# Shaping a nanobody against a clostridial DUF4111 protein

Our target is a DUF4111 domain-containing protein from Clostridium sp. JN-9, possibly a single domain of it: MVTIDNATYIILNLCRVLAYVQDGLVLSKKEGGEWGLKNIHRKYQGLIKEALVCYTSDQNMIPNASLAVEYCKYMKNNIGL

We begin with this nanobody: QVQLVESGGGLVQAGGSLRLSCAASGATSDLFAMTWFRQAPGKEREFVAAVQWDGDSTTYLPSVKGRFTISRDNAKNTVYLQMSSLKPEDTAVYYCGGSEGLISRRADKYDYWGQGTQVTVSS

A model of the two together, with the target as the first chain:
């Protein structure tokens, strides 16, 4: 389960890893989220947008727990973990 | 459950233009993205352009950016590739790939494929 203490970083870092694995891109956390909004299934775009807002405003993210778990499974599957 | 059919290929002189179409049918609500790939003889499929099925995001292979334009007509469940300033190196079979999950430069990430349409650019 993604906790509120680390949700923003987990969400954005998964974008960075996927972009690297599938497309060879080396991205910052902010760039990773932006890449994710363009390349990741639309049902996760709200989650990624919230992570970007929280990251740039230095605020904790309180995500929908079931959506965050689903996102992590989706991303890990596409990364190959 | 999704069928993709490409059309619009043909023989054209260098500098010419073509518009390819990819018509989607079946369970198209499952699509996230449609992507054009191309395959020249003896080479692997190469990413050309992608568009989100119900959004505004587009991505292009750098060597075609500014010459090719991807677009969609949601009423017709069709994605287009307008090709301009064609060069002999653009000669390939062009394939439409559909993804339920993501946009990738890797062909093995796509769930659905059309049969392809031949584009031949003569010098």
């Amino acid at each position: 389960m993604v906790t509120i203490d680390n949700a923003t970083y987990i969400i954005l870092n998964l974008c960075r890893v996927l972009a690297y694995v599938q497309d060879g891109l080396v991205l910052s956390k902010k760039e990773g989220g932006e890449w994710g909004l363009k390349n990741i299934h639309r049902k996760y775009q709200g989650l990624i947008k919230e992570a970007l807002v929280c990251y740039t405003s230095d605020q904790n993210m309180i995500p929908n727990a079931s959506l965050a778990v689903e996102y992590c499974k989706y991303m890990k599957n596409n990364i190959g973990l | 459950q999704v069928q993709l059919v490409e059309s619009g290929g043909g023989l054209v002189q260098a500098g010419g233009s073509l518009r390819l179409s990819c018509a989607a049918s079946g369970a198209t609500s499952d699509l996230f993205a449609m992507t054009w790939f191309r395959q020249a003889p003896g080479k692997e499929r190469e990413f050309v352009a992608a568009v989100q099925w119900d959004g505004d995001s587009t991505t292009y292979l750098p060597s075609v950016k500014g010459r090719f334009t991807i677009s969609r007509d949601n009423a017709k469940n069709t994605v287009y590739l307008q090709m301009s300033s064609l060069k002999p190196e653009d000669t390939a079979v062009y394939y439409c790939g559909g993804s339920e999950g993501l946009i990738s430069r890797r062909a093995d990430k796509y769930d659905y494929w059309g049969q392809g349409t031949q584009v031949t650019v003569s010098s």

Every structure and binding effect we discuss, however plausible, is a computed prediction, not a measurement. Numbering runs sequentially along each chain, with no antibody scheme.

The site is largely helical. On the target, it includes Leu18, Gln22 and Asp23, the stretch from Leu37 to Arg42, and Tyr74 and Asn78. The binder's CDR1 and CDR2 loops face the middle stretch, while CDR3 reaches all three regions. Our starting design is the first lead, and each step modifies the current lead.

## Step 1: F32Y/D54Q/G101L/R105K

We expect F32Y/D54Q/G101L/R105K to weaken the complex. In the lead, binder Phe32 rests against target Asn39, Ile40 and His41, and binder Asp54 forms a salt bridge with target Arg42. Binder Gly101 and Arg105 make backbone hydrogen bonds. Glutamine removes the bridge's negative charge, but the variant has no reliable placement, so we cannot single out a cause.

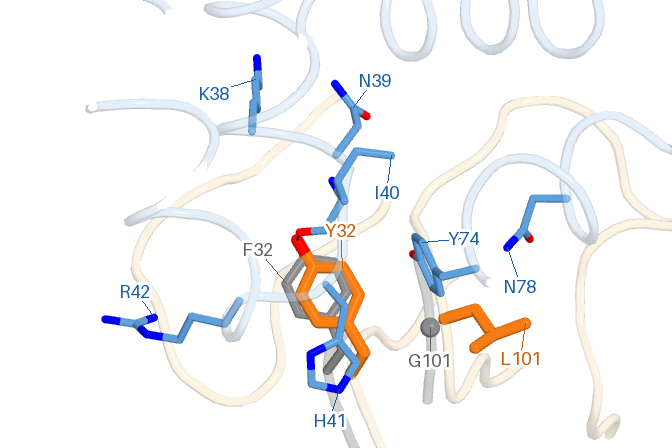
F32Y and G101L near target Asn39, His41 and Tyr74, with old side chains gray, new ones orange and target residues blue. Here and below, any dashes link polar atoms that lie close in one sampled model; the text goes by what most predictions agree on, which may be fewer bonds.

## Step 2: S57D/E100K/S104V/R105I

With S57D/E100K/S104V/R105I, predicted binding drops. Binder Ser57, Glu100 and Ser104 only graze the target, while binder Arg105 lies against target Asp23. Losing a positive charge beside that carboxylate might hurt, but without a dependable model, the new contacts are unknown.

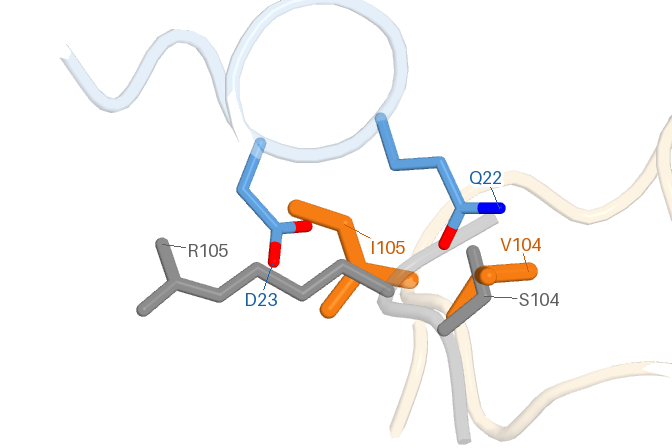
R105I and S104V beside target Gln22 and Asp23.

## Step 3: D54F/T58V

Should the binder carry D54F/T58V, its computed affinity falls. Both CDR2 substitutions trade polar groups for hydrocarbon, Asp54 facing target Arg42 and Thr58 skimming target Lys38. That seems a poor match for charged neighbors, though the binding geometry is uncertain.

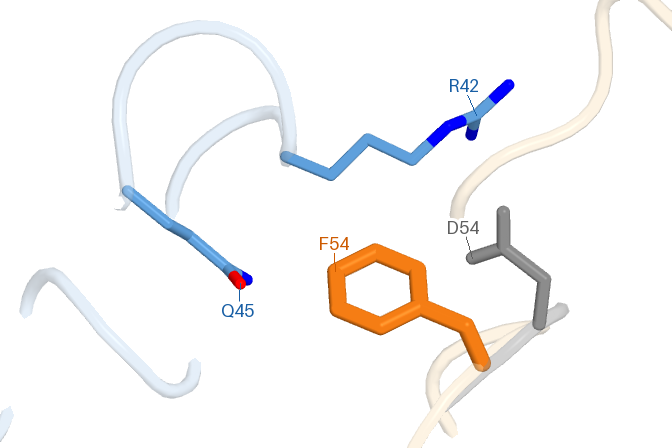
D54F, laid onto the earlier design's pose, near target Arg42 and Gln45.

## Step 4: S29D/A33W/G101R/I103P

S29D/A33W/G101R/I103P is predicted to be unfavorable, and no clear complex emerges. Binder Ser29 and Ala33 have no stable target contacts, but the backbone of binder Ile103 hydrogen-bonds to target Gln22 and Asn39. Proline lacks an amide hydrogen and could disrupt that pairing, although the bulky tryptophan and arginine are suspects too.

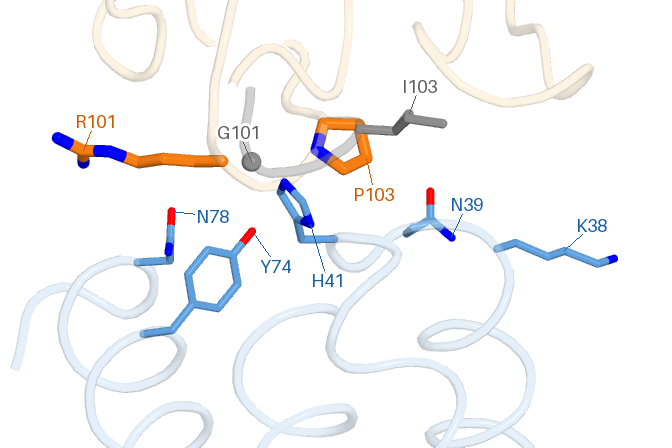
I103P and G101R near target Asn39, His41 and Tyr74.

## Step 5: D54F

For D54F alone, the computed verdict is detrimental, with no trustworthy placement. Here we can assign the loss to one substitution. A phenyl ring cannot replace the salt bridge from binder Asp54 to target Arg42, which suggests that this charge pair helps hold CDR2 in place.

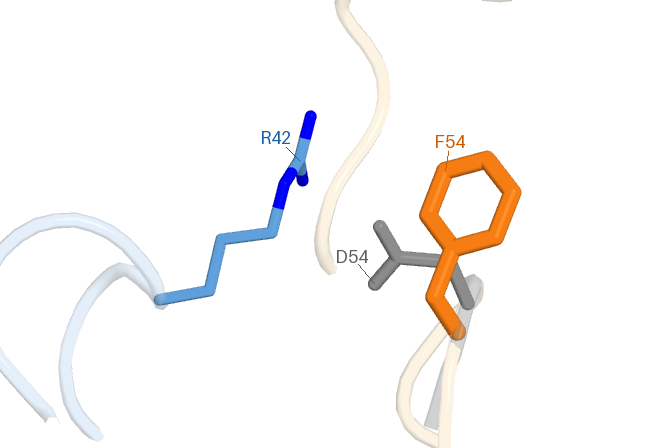
D54F, laid onto the earlier design's pose, beside target Arg42.

## Step 6: G101E

Our prediction places G101E above the current lead. Binder residue 101 keeps its backbone hydrogen bonds to target His41 and Tyr74, and the new side chain now leans against Tyr74. Glutamate probably adds contact surface that glycine cannot offer. We carry it forward.

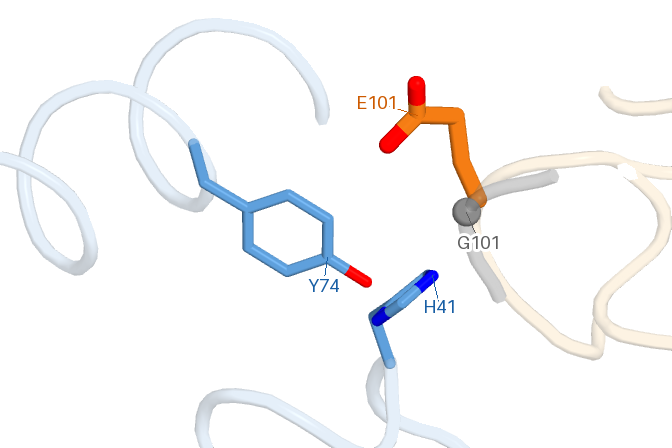
G101E beside target His41 and Tyr74.

## Step 7: F32I/L102I/R105F

F32I/L102I/R105F is expected to strengthen the complex greatly. Look at binder position 102: leucine touches target Asn78, whereas isoleucine also reaches Leu18, Gln22 and Ile40. Its branched shape may fit this partly hydrophobic patch better.

Binder Ile32 retains contact only with target His41, and binder Phe105 keeps arginine's contacts with target Asp23, so a positive charge is apparently unnecessary there. Binder Glu101 loses its backbone bond to His41. We cannot divide the credit, and all three substitutions enter the lead.

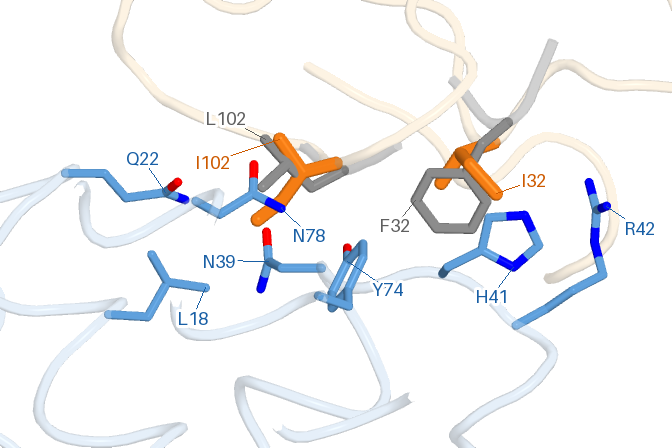
L102I and F32I with target Leu18, Gln22, His41 and Asn78.

## Step 8: Q52R/E101N

Given Q52R/E101N, modelled binding rises. At binder position 52, glutamine hydrogen-bonds to the backbone of target Leu37 and Lys38, while arginine bonds to that of Lys38 and Ile40. Binder Asn101 keeps the backbone bond to target Tyr74 and adds a hydrogen bond to target Asn78, a natural pairing of amides. Either change could be responsible, and we keep both.

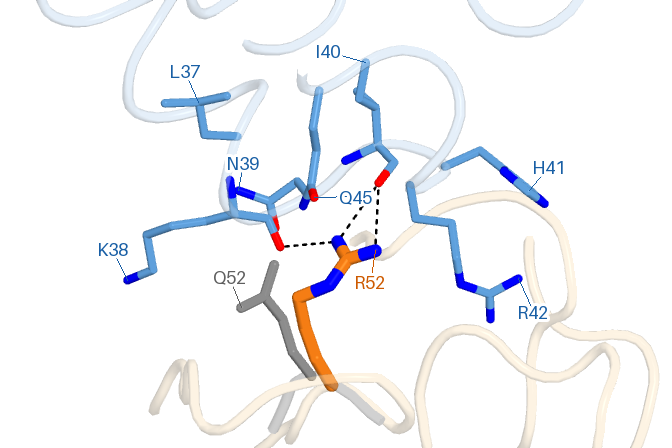
Q52R beside target Leu37, Lys38 and Ile40.

## Step 9: M34V/R52Q/S99V/A107P

If the binder takes M34V/R52Q/S99V/A107P, its predicted affinity increases. Binder Gln52 returns, bonding again to the backbone of target Leu37 and Lys38. Binder positions 34, 99 and 107 make no lasting target contact before or after. Valine and proline might steady the loops, but the contacts do not explain the gain. This becomes the current lead.

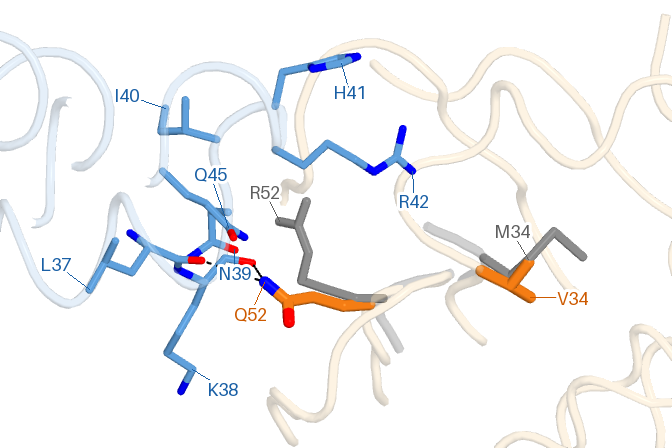
R52Q and M34V, with target Leu37, Lys38 and Ile40.

## Step 10: I102W

I102W is strongly unfavorable in the prediction, leaving no credible bound arrangement. Binder Ile102 nestles among target Leu18, Ile40 and Asn78. Since leucine and isoleucine both fit here, the likely problem is that tryptophan's double ring is too large.

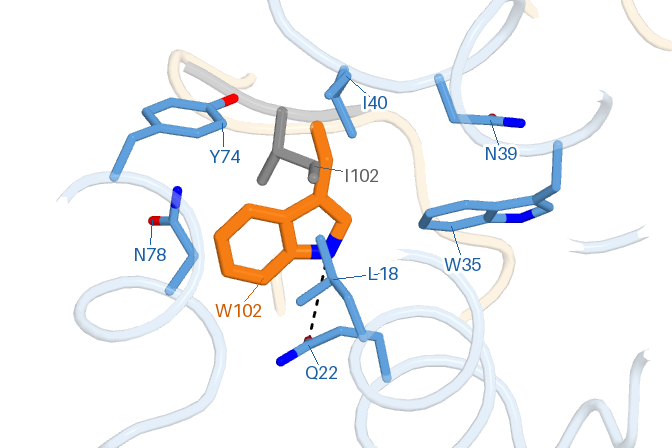
I102W among target Leu18, Ile40 and Asn78.

## Step 11: D54Y/I103V/F105Y/R106E

The modelled verdict on D54Y/I103V/F105Y/R106E is severely detrimental. It removes the binder's charge partner for target Arg42 and alters the CDR3 residues against target Asn39, Asp23 and Gln22. Binder Glu106 might also be repelled by Asp23, but the complex is too uncertain to tell.

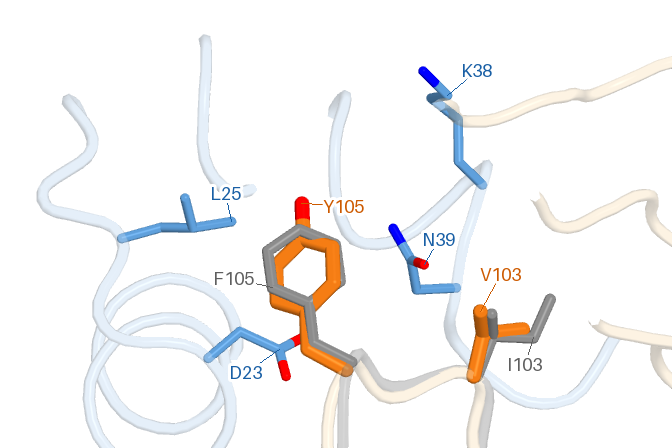
I103V and F105Y, laid onto the earlier design's pose, near target Asp23 and Asn39.

## Step 12: S29D/S57E/T59W

S29D/S57E/T59W is predicted to fall below the current lead. Yet binder Glu57 adds a salt bridge to target Lys38, and binder Trp59 presses against that lysine where threonine only brushed it. Binder Asp29, like serine, hardly reaches target Arg42.

Elsewhere, binder Ile103 gains a hydrogen bond to target Asn39, and binder Gln52 loses its bond to target Leu37. The contacts do not readily explain the decline: a richer-looking interface need not be a better one.

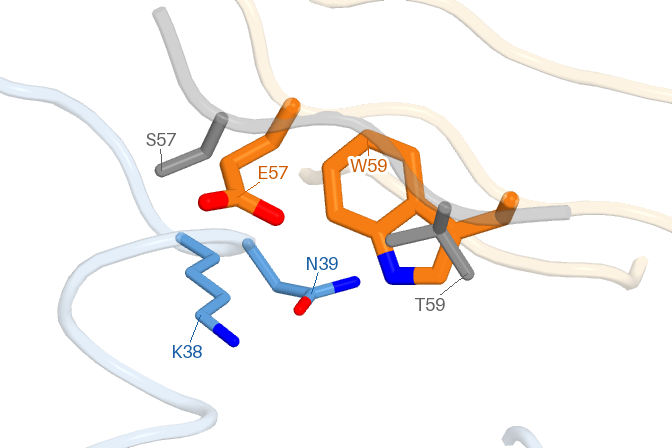
S57E and T59W beside target Lys38 and Asn39.

## Step 13: W53D/S104Y/F105L

We expect W53D/S104Y/F105L to weaken the complex sharply. In the current lead, binder Ser104 hydrogen-bonds to target Asp23, with binder Phe105 alongside. Tyrosine may be too long to reproduce that bond, and binder Trp53, though without steady target contact, may support its loop. No reliable structure is available to decide.

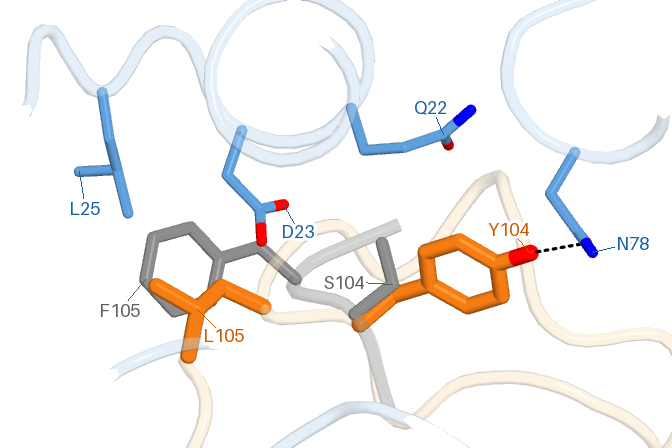
S104Y and F105L near target Gln22, Asp23 and Leu25.

## Step 14: S57D/I103A/S104T/F105Y

With S57D/I103A/S104T/F105Y, computed binding drops steeply. Binder Ala103 stays paired with target Asn39 but loses the backbone bond to target Gln22. Binder Thr104 touches Gln22 and gives up serine's bond to target Asp23, while binder Gln52 loses its bond to target Lys38. Binder Asp57 and Tyr105 preserve their predecessors' contacts. The eroded hydrogen-bond network plausibly explains the loss.

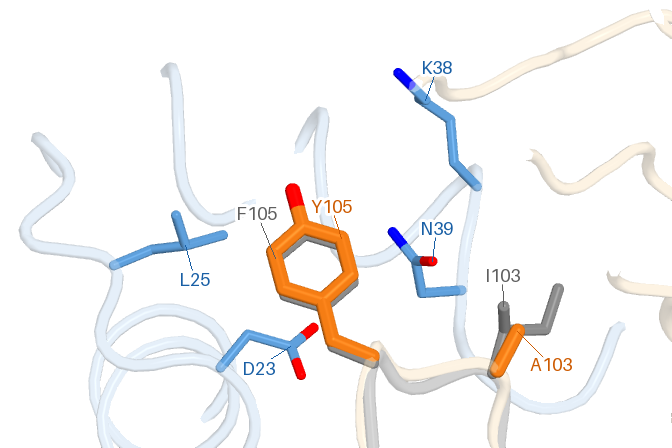
I103A and F105Y near target Asp23 and Asn39.

## Step 15: D54G/N101V/I103Y/S104I

Should the binder carry D54G/N101V/I103Y/S104I, its predicted affinity plunges, with no convincing placement. The binder gives up polar side chains that engage target Arg42, Asn78 and Asp23, and puts a large ring where Ile103 meets target Asn39. Any of these could contribute.

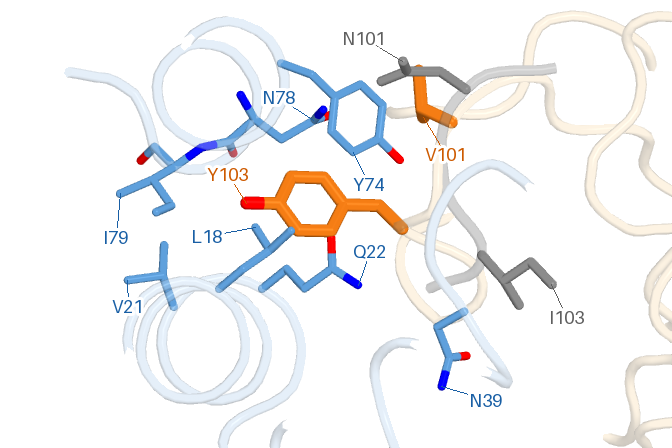
I103Y and N101V, laid onto the earlier design's pose, near target Gln22, Asn39 and Asn78.

## Step 16: L31M

L31M has essentially no predicted effect. Binder residue 31 hydrogen-bonds to target Arg42 through its backbone both before and after, which probably explains why this conservative swap matters little. The lead keeps leucine.

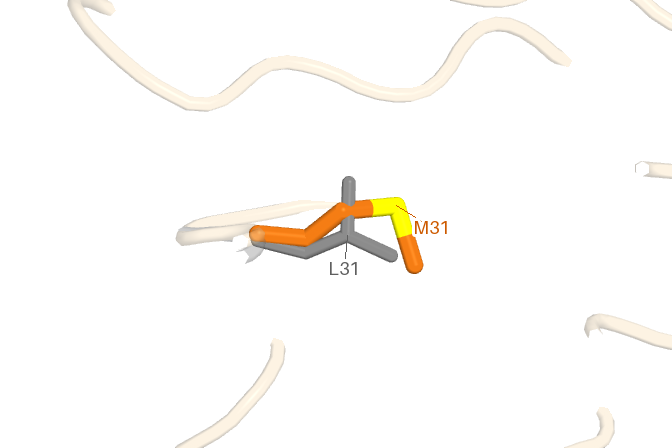
L31M, with no target residue close enough to be drawn.

## Step 17: I32F/N101Y/S104T/F105R

For I32F/N101Y/S104T/F105R, the computed verdict is highly detrimental. The binder's Phe32 and Arg105 undo part of step 7, facing target His41 and Asp23, while tyrosine replaces the compact Asn101 that bonds to target Asn78. With the complex unresolved, we cannot separate these changes from S104T.

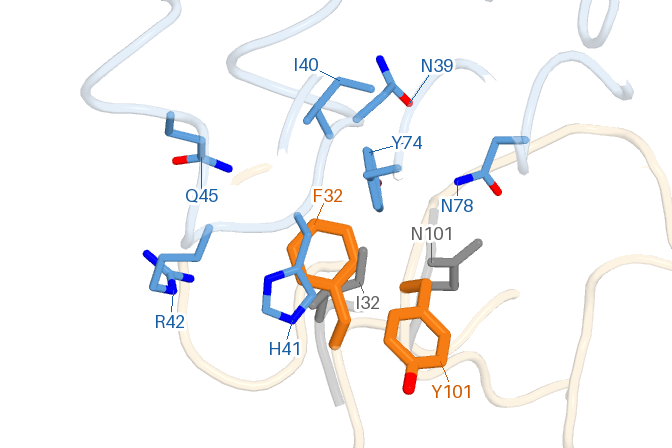
I32F and N101Y near target His41, Tyr74 and Asn78.

## Step 18: F105Q

Our prediction puts F105Q below the current lead. Binder Gln105 still touches target Asp23 and keeps the backbone hydrogen bond, so the contacts give no direct explanation. Perhaps the rigid phenyl ring covers this surface better than a flexible, polar side chain.

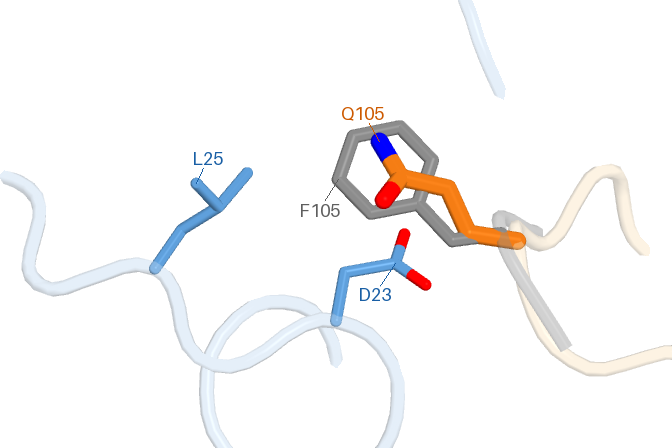
F105Q beside target Asp23 and Leu25.

## Step 19: D54N/T58Y/S104T/R106K

D54N/T58Y/S104T/R106K is expected to weaken the complex substantially. Binder Asn54 still touches target Arg42 but cannot form the salt bridge. Binder Tyr58 loses the backbone bond that Thr58 makes to target Lys38, and binder Ile103 trades a bond to target Gln22 for one to Asn39.

There are gains: binder Thr104 bonds to target Gln22 as well as Asp23, and binder Lys106 bonds to the backbone of target Val21. They apparently fail to compensate.

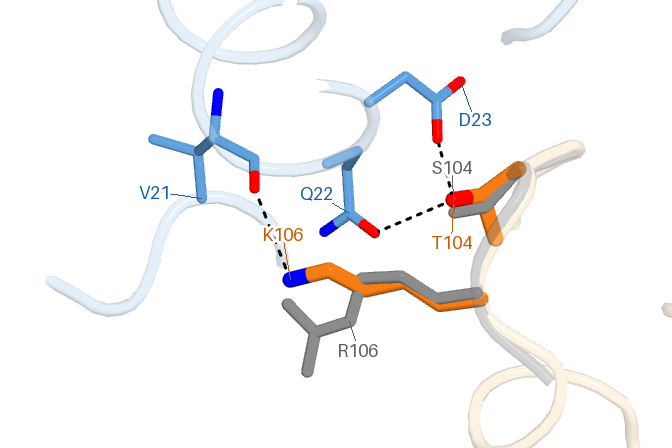
R106K and S104T beside target Val21, Gln22 and Asp23.

## What the predictions favor

Our best design comes from step 9. It carries F32I/M34V/S99V/G101N/L102I/R105F/A107P, has a confidently modelled interface, and is predicted to bind far better than the start: QVQLVESGGGLVQAGGSLRLSCAASGATSDLIAVTWFRQAPGKEREFVAAVQWDGDSTTYLPSVKGRFTISRDNAKNTVYLQMSSLKPEDTAVYYCGGVENIISFRPDKYDYWGQGTQVTVSS

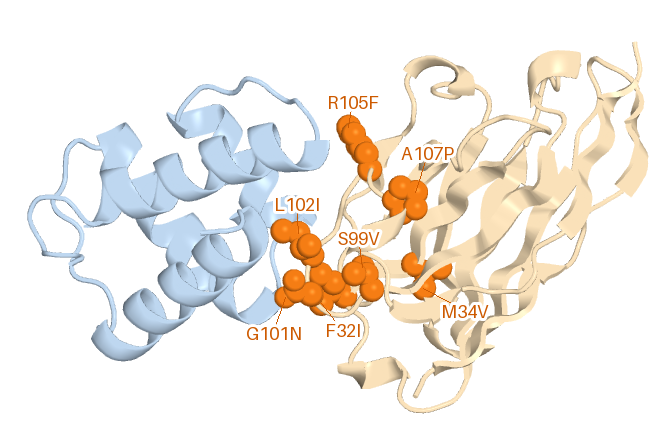
The final complex, with the target pale blue, the binder pale orange and side chains that differ from the start as orange spheres.

So what does this target want? In CDR3, the predictions favor a medium-sized aliphatic residue at binder position 102, against target Leu18, Ile40 and Asn78, and phenylalanine over glutamine at 105. A polar side chain suits binder position 101, with asparagine reaching Asn78. Binder Ile103 pairs its backbone with target Gln22 and Asn39, and binder Ser104 offers a small hydroxyl to target Asp23, although neither is tested alone.

In the other loops, the predictions favor keeping the negative charge of binder Asp54 opposite target Arg42. The best design also has binder Gln52 bonding to the backbone of target Leu37 and Lys38, and binder Ile32 against target His41. Binder position 31 accepts leucine or methionine.

They argue against tryptophan at 102, against removing the charge at 54, and against chasing extra contacts at the expense of the hydrogen bonds already in place.